# Editing a minibinder against osmotically inducible protein C

A tyrosine is the only aromatic residue in this binding site on osmotically inducible protein C from Marinitoga. It lies on a strand rich in isoleucine and glutamate, beside a highly charged helix.

Target sequence: MEIELKNTTGMQFVSKTPSGHDVIIDASPEVGGTGSGPRALELFLLGIGGCTGIDVAMILKKMKVDYKDLRVKLETERKENHPRAFTKIHIKYYFKGNNLPIEKLERAVKLSQEKYCSASATVKGVAEVTYEIIVEEE

Starting binder sequence: SERIRERLAQIREDHAARVERYERGEPGYWTLERNAQGKRRATFVSGDRKATLEEIRSNLAFDLEDLAEEIRRLQ

The two are predicted to dock like this:
Amino acid sequence: MEIELKNTTGMQFVSKTPSGHDVIIDASPEVGGTGSGPRALELFLLGIGGCTGIDVAMILKKMKVDYKDLRVKLETERKENHPRAFTKIHIKYYFKGNNLPIEKLERAVKLSQEKYCSASATVKGVAEVTYEIIVEEE
Amino acid sequence: SERIRERLAQIREDHAARVERYERGEPGYWTLERNAQGKRRATFVSGDRKATLEEIRSNLAFDLEDLAEEIRRLQ
Repeated sequence: MEIELKNTTGMQFVSKTPSGHDVIIDASPEVGGTGSGPRALELFLLGIGGCTGIDVAMILKKMKVDYKDLRVKLETERKENHPRAFTKIHIKYYFKGNNLPIEKLERAVKLSQEKYCSASATVKGVAEVTYEIIVEEE
Repeated sequence: SERIRERLAQIREDHAARVERYERGEPGYWTLERNAQGKRRATFVSGDRKATLEEIRSNLAFDLEDLAEEIRRLQ
């Protein structure tokens, strides 16, 4: 997979992804950007959350588990000194539904984190990745 | 009824999975509770800590109480 970014105006970068979607990246105003799009590290975290979120959705579809809502939230810790790499990434999976089979939910998340999630696997070399699964009755 | 049988089967499967994780020494544990609206909430935490036998028993007791309440609503 090859991705190209083009500097457009100021600190802004744009890309058309191989899947045909336009993406804008900008710096925050505090460092001279215009805030016209997400920051680079925001997209980095979205890539991780999206990768595992899609894995979980696909696995649960195969298991015939019907949740009514799935949200994925990431909480992170970073080094104090530059480069301020992530040291911990904690992923919260929020499910809503009725009589959900919670052990199947854990199995789907475990499969994503241990076998399928390329984004999680990539960062585990430098960051501790942990997770929580929160299941709420609707 | 069939709904109650399905719920009981799910409780058995969940308990068996928790016991199996404990017996294998695998980390991670569930906490079962009710939220502020009285709705069931379950939380799994990954990491190095393992479930205790007390927690596994508490989870089974919670699930059985939840089923007992469902049976009362059907009567």

All structures and binding outcomes here are predictions, with no laboratory measurements behind them.

The 75-residue binder lays its second strand along the target's strand, so that binder Arg40, Ala42, Phe44 and the loop residue Ser46 form backbone hydrogen bonds with target Glu137, Val135, Ile133 and Tyr131, respectively. Trp30, on the binder's first strand, covers target Ile102, Ile133 and Val135, while the binder's first helix presents arginines to target Glu103 and Glu106. Edits are always to the binder, and residues numbered 99 or higher belong to the target.

## Variant 1

Swapping in Arg21Met, Arg40Ser and Phe44Ile is predicted to make a far weaker binder than the start. No reliable complex emerges, so only the old contacts can guide us. Methionine cannot keep Arg21's salt bridges to Glu103 and Glu106, serine shortens the side chain lying against Glu137, and isoleucine removes the ring touching Glu106, Tyr131 and Ile133. Any of these could matter, and the starting design stays.

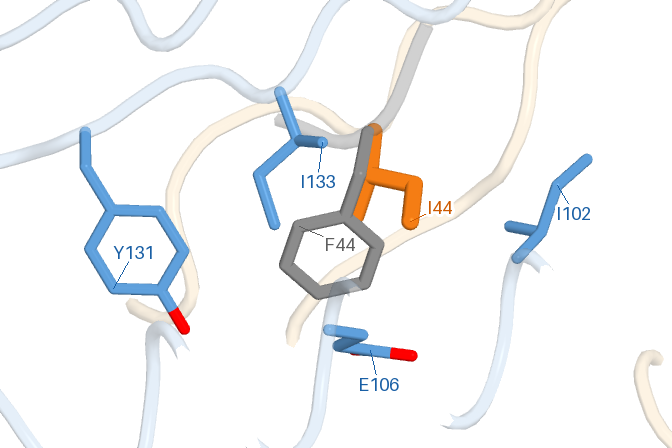
Phe44Ile with target Ile102, Glu106, Tyr131 and Ile133; close-ups show old side chains in gray, new ones in orange and target residues in blue. Dashes in these pictures mark polar contacts in a single prediction; the text counts only contacts that most of the models share.

## Variant 2

Against the starting design, Val45Ile with Glu54Ala is predicted to give a better binder. On the second strand, the larger Ile45 keeps valine's contact with target Glu132 and its strand-friendly branching. Position 54, in the second helix, has no lasting target contact either way. Elsewhere, binder Arg7 and Gln10 engage Asn99, while Arg40 loses a hydrogen bond to Glu137. Neither edit can be credited alone, and both carry forward.

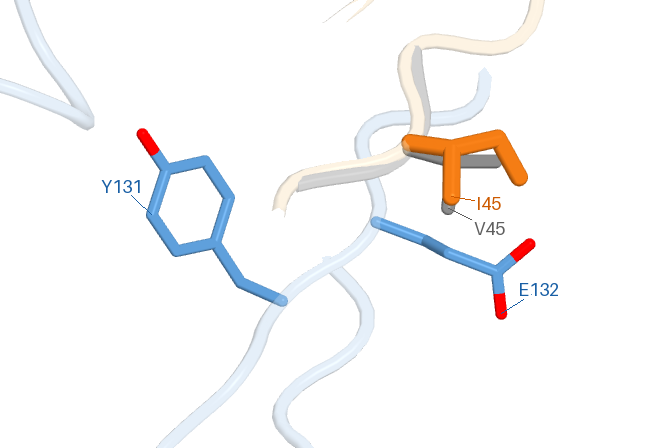
Val45Ile beside target Tyr131 and Glu132.

## Variant 3

For the Arg18Leu and Arg24Tyr variant, computed affinity declines sharply. In the first helix, Arg18 gives up a salt bridge to target Glu103, while replacing Arg24 removes a positive charge near target Arg107. Relieving that repulsion might seem helpful, but the binder cannot be placed reliably and the cause remains unclear. Both edits are dropped.

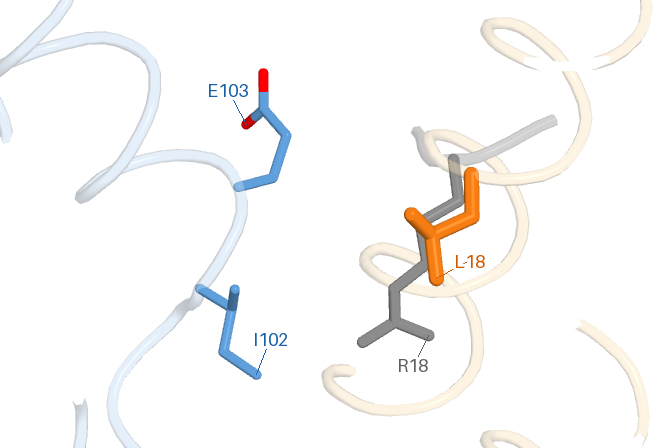
Arg18Leu near target Ile102 and Glu103.

## Variant 4

Introducing Glu6Ala, Arg18Ala and Lys50Pro strengthens predicted binding. In the first helix, position 6 goes from grazing target Asn99 to hydrogen bonding with it through the backbone. Ala18 surrenders the Glu103 salt bridge, which is evidently dispensable here, and loop position 50 remains without a steady partner.

Binder Asp14 now hydrogen bonds to the backbone of Ile102 and Glu103. Aspartate suits the exposed amide groups at the start of a helix, so this may outweigh contacts lost by binder Trp30, Lys39 and Arg40. All three edits are kept.

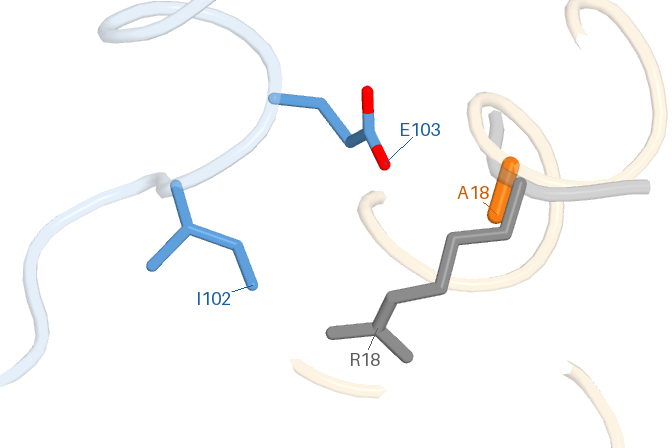
Arg18Ala near target Ile102 and Glu103.

## Variant 5

Compared with the best design so far, Glu26Leu, Ile45Glu and Ser46Thr are expected to leave a much poorer binder. Loop residue 26 loses its salt bridge to target Lys110. Glu45 abandons the contact with Glu132, plausibly through charge repulsion. Thr46 still touches and hydrogen bonds to Tyr131, but their backbones no longer pair. None of the edits is retained.

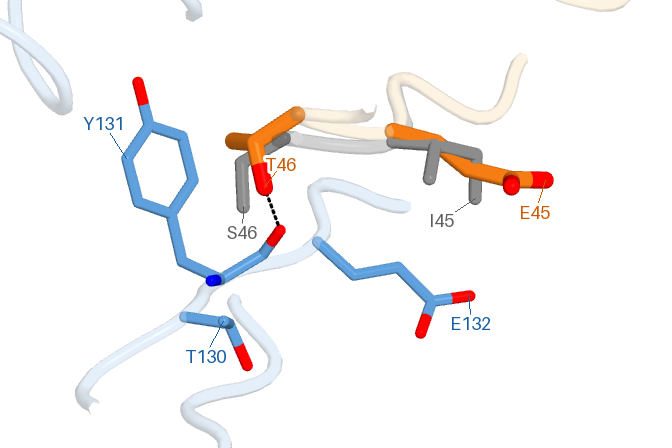
Ser46Thr and Ile45Glu opposite target Thr130, Tyr131 and Glu132.

## Variant 6

With Asp14Trp and Trp30His, modelled affinity falls steeply. The binder adopts a different pose, in which Trp14 has none of aspartate's bonds to the target helix. His30 only brushes Ile102, whereas tryptophan spans Ile102, Glu106, Ile133 and Val135. A smaller, more polar ring probably covers this patch poorly, though either edit could drive the shift. Both are discarded.

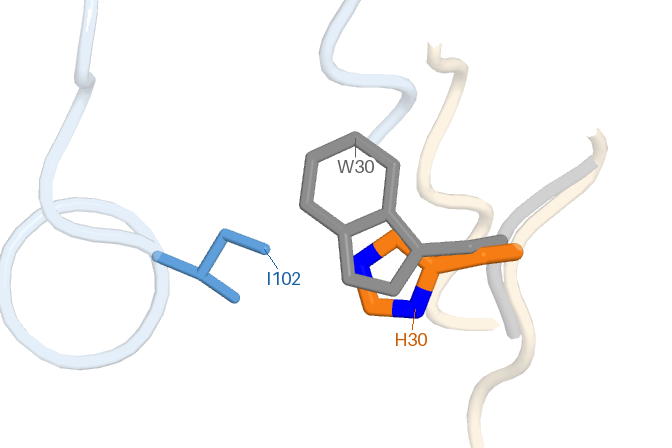
Trp30His near target Ile102, with the old binder laid onto the new pose.

## Variant 7

Swapping in Ala18Leu and Pro50Lys is predicted to weaken binding. Leu18 gains packing against target Ile102, but binder Ala6 loses its bond to Asn99, and Asp14 and Arg21 lose polar links to Glu103. The extra bulk may displace the first helix, or losing proline may loosen the loop, where Lys50 makes no stable target contact. The pair is set aside.

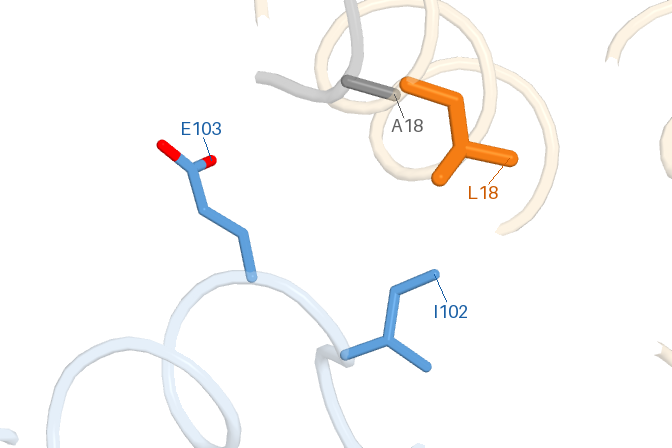
Ala18Leu beside target Ile102 and Glu103.

## Variant 8

Against the best design so far, Ala18Arg, Phe44Tyr and Ser46Pro give a far poorer predicted binder. Arg18 merely grazes Ile102, without recovering its salt bridge. Tyr44 preserves the ring's packing and adds a hydrogen bond to Glu106. Pro46, lacking both an amide hydrogen and a hydroxyl, loses serine's bonds to Tyr131, a plausible cost. Binder Asp14 also loses its bonds to the target backbone, and no edit is kept.

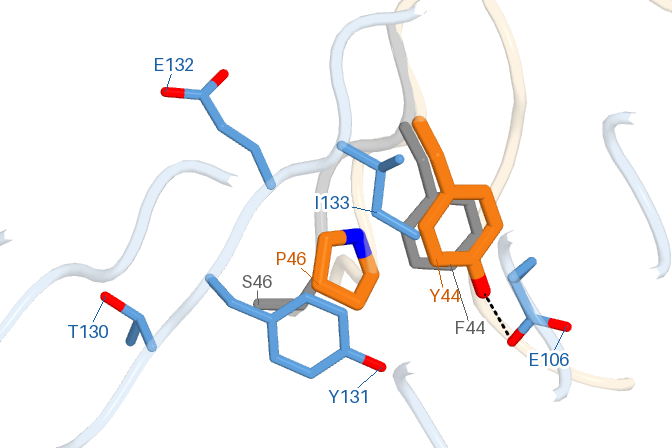
Phe44Tyr and Ser46Pro with target Glu106 and Thr130 through Ile133.

## Variant 9

For Gln10Leu, Ala17Ser and Arg41Ser, computed affinity drops heavily. In the first helix, Leu10 adds target Leu100 to its neighbours, and Ser17 stays against Glu103. On the second strand, Ser41 trades arginine's Glu136 salt bridge and its packing along Ile134 and Glu136 for a hydrogen bond. That exchange may be costly, as may the bonds to Asn99 lost by binder Ala6 and Arg7. The variant is dropped.

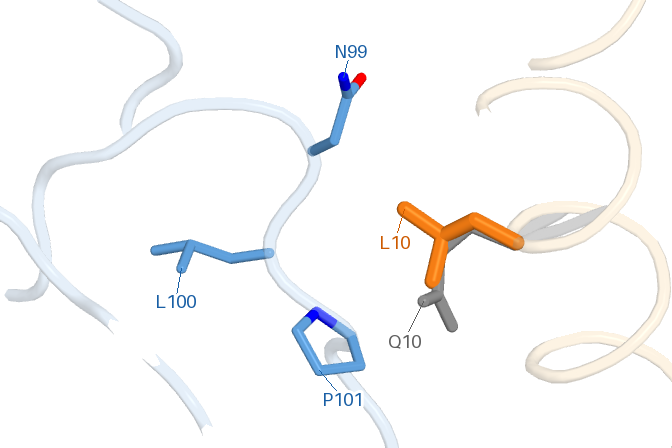
Gln10Leu against target Asn99, Leu100 and Pro101.

## Variant 10

Introducing Asp14Ala and Phe44Ile is expected to weaken binding greatly. Alanine cannot accept hydrogen bonds from the backbone of Ile102 and Glu103, and isoleucine offers no flat ring to Tyr131 and Ile133. With no trustworthy complex to inspect, these remain possible explanations. Neither edit carries forward.

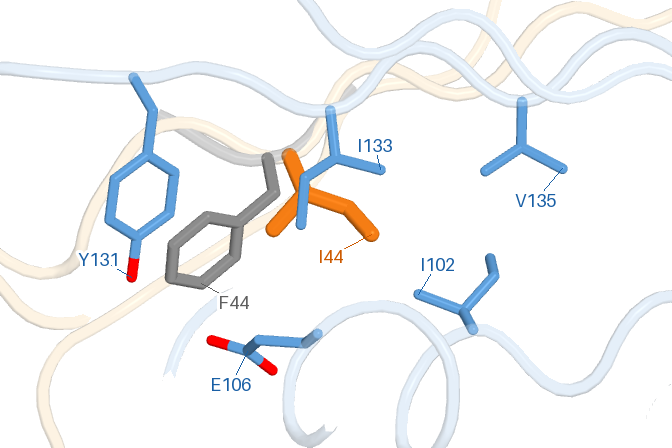
Phe44Ile among target Ile102, Glu106, Tyr131, Ile133 and Val135.

## Variant 11

Relative to the best design so far, Asp14Val with Ala42Phe is predicted to bind far more poorly. Valine also lacks aspartate's hydrogen-bonding group. Ala42 tucks its methyl against Ile102 while its backbone pairs with Val135, so a phenyl ring may push the strands apart. The bound arrangement is uncertain, and both edits are rejected.

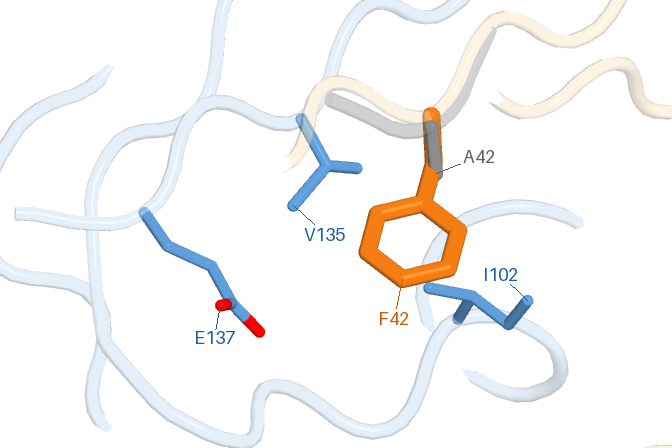
Ala42Phe with target Ile102, Val135 and Glu137.

## Variant 12

For the Ala6Ser and Asp14His variant, modelled affinity declines markedly. Ser6 loses contact with target Asn99. His14 hydrogen bonds to Glu103, but does not reproduce aspartate's bonds to the target backbone, and binder Arg21 loses its Glu103 salt bridge. Polarity alone may be insufficient at position 14. The best design so far stands.

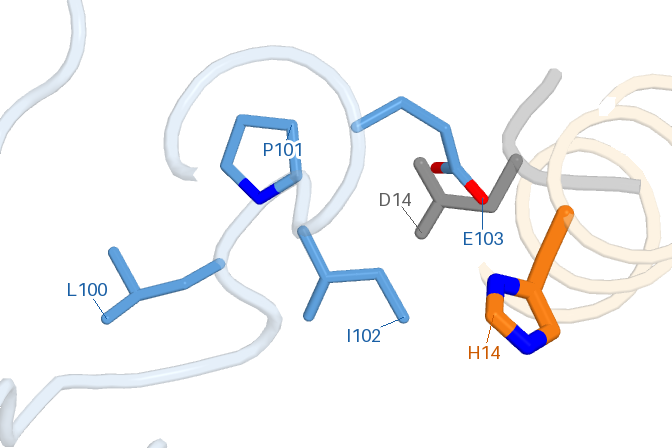
Asp14His beside target Leu100, Pro101, Ile102 and Glu103.

## Variant 13

Swapping in Arg7Glu, Arg21Gly and Ala42Met leaves a much weaker predicted binder. The edits remove the arginine bonded to Asn99, delete the salt bridges to Glu103 and Glu106, and put a long side chain beside Ile102. Glycine may also destabilize the first helix. No dependable structure separates these possibilities, and the edits are discarded.

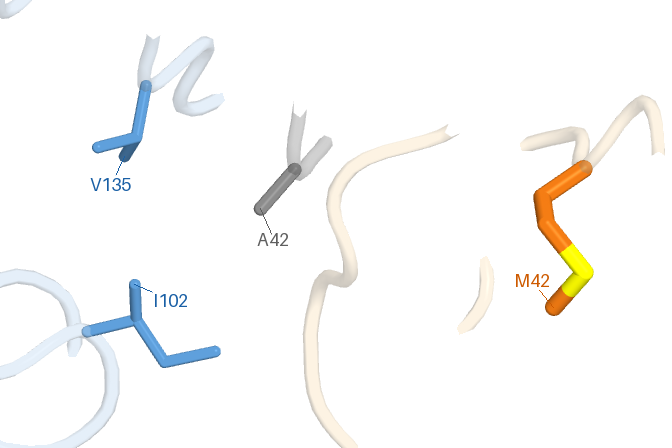
Ala42Met near target Ile102 and Val135, with the variant laid onto the earlier design's pose.

## Variant 14

Against the best design so far, Arg21Gly with Ala42Ser is again predicted to bind far worse. Serine is small, so crowding against Ile102 is a less persuasive explanation, although its hydroxyl may suit that nonpolar neighbour poorly. Every variant lacking Arg21 fails to dock convincingly, which suggests its salt bridges matter without isolating them. Neither edit stays.

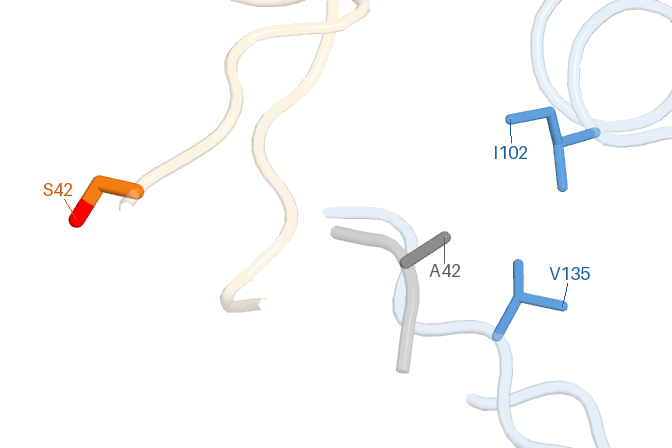
Ala42Ser near target Ile102 and Val135, with the variant superimposed on the earlier design's pose.

## Variant 15

With Gln10Met and Glu13Asn, computed affinity holds about steady. In the first helix, Met10 retains contact with Asn99 and Pro101 and adds Leu100. Asn13 gives up a salt bridge to Lys104 and only skims Glu103. The gain and loss may cancel, or both may be minor. The edits are not adopted.

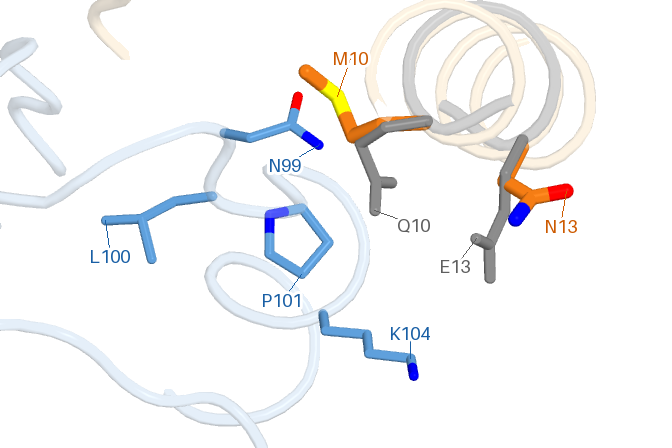
Gln10Met and Glu13Asn with target Asn99, Leu100, Pro101 and Lys104.

## Variant 16

Introducing Arg7Tyr and Phe44Val is predicted to weaken binding severely. Tyrosine replaces the arginine bonded to Asn99, and valine is probably too short to span Glu106, Tyr131 and Ile133. As in both Phe44Ile variants, no credible complex results, although a companion edit again clouds the cause. The pair is dropped.

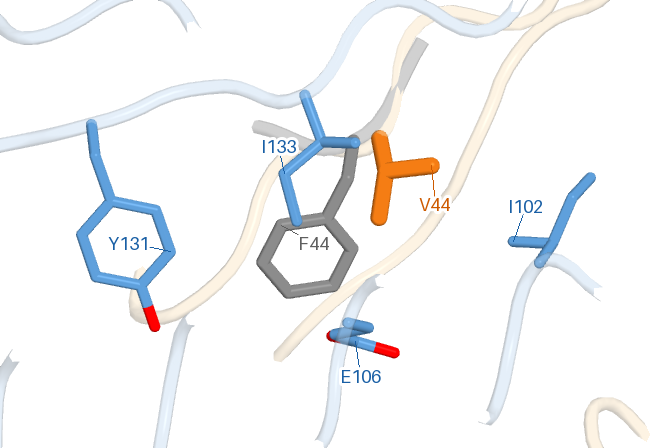
Phe44Val among target Ile102, Glu106, Tyr131 and Ile133.

## Variant 17

Compared with the best design so far, Leu32Met with Glu70Asp is expected to make a better binder. On the first strand, flexible Met32 just reaches target Ile102, where leucine has no steady contact. Position 70, in the second helix, has no regular target partner before or after. These contacts do little to explain the gain, but both edits carry forward.

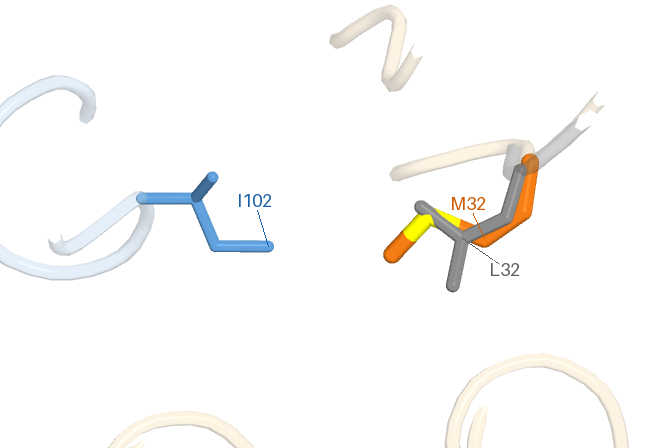
Leu32Met near target Ile102.

## Variant 18

For Ala6Ser and Ser46Ala, predicted affinity declines. Ser6 this time keeps the backbone bond to Asn99 and adds a side-chain bond. Ala46 preserves backbone pairing with Tyr131 but loses the hydroxyl's hydrogen bond. That loss may outweigh contacts gained elsewhere, although Ser6 appears only in poorer variants and could contribute. Neither edit is kept.

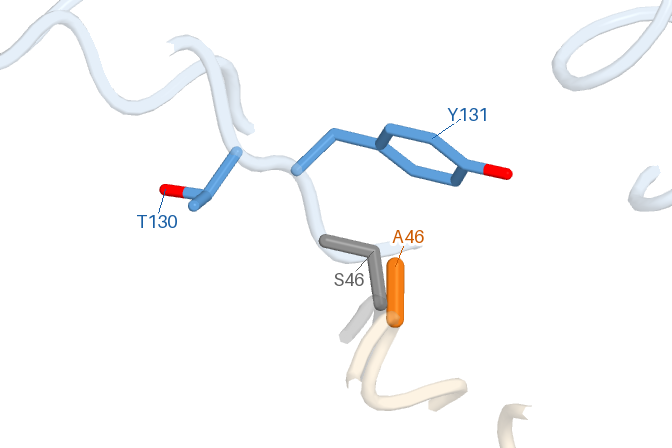
Ser46Ala beside target Thr130 and Tyr131.

## What this target wants from a binder

The best design overall is variant 17, which combines Glu6Ala, Arg18Ala, Leu32Met, Val45Ile, Lys50Pro, Glu54Ala and Glu70Asp. It is predicted to bind far better than the start, with a confidently modelled interface.

Final sequence: SERIRARLAQIREDHAAAVERYERGEPGYWTMERNAQGKRRATFISGDRPATLAEIRSNLAFDLEDLAEDIRRLQ

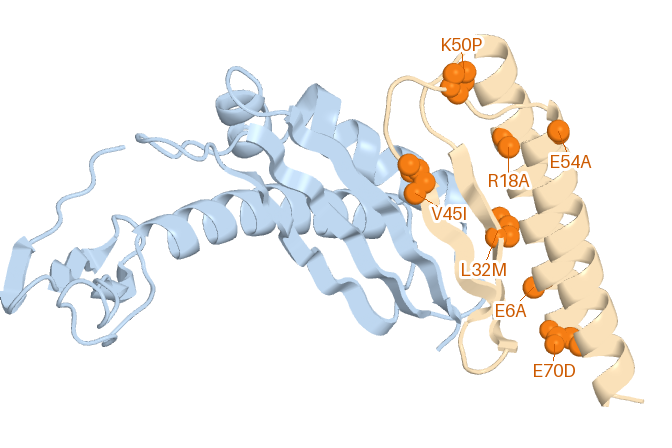
The final complex, with the target pale blue, the binder pale orange and side chains that differ from the start as orange spheres.

The predictions favor a binder that pairs its backbone with the target strand at Tyr131, Ile133 and Val135. Along that stretch, they prefer a long, positive Arg41 facing Glu136, a small Ala42, an aromatic Phe44, a nonpolar Ile45 against Glu132, and Ser46 bonding through both backbone and hydroxyl. The broad ring of binder Trp30 covers the hydrophobic patch between the target's strand and helix.

At the target helix, the predictions favor well-placed polar groups: Asp14 at the backbone of Ile102 and Glu103, Arg21 bridging Glu103 and Glu106, and Glu26 facing Lys110. All the predicted gains leave these residues intact and alter the margins of the interface or positions outside it.

The computed outcomes argue against bulk at binder position 42, branched aliphatic residues at 44, negative charge at 45, leucine at 18, and replacing Asp14, Arg21, Trp30 or Ser46. An added contact often fails to compensate for disturbing an existing one. Because every variant combines edits, each of these preferences remains an inference.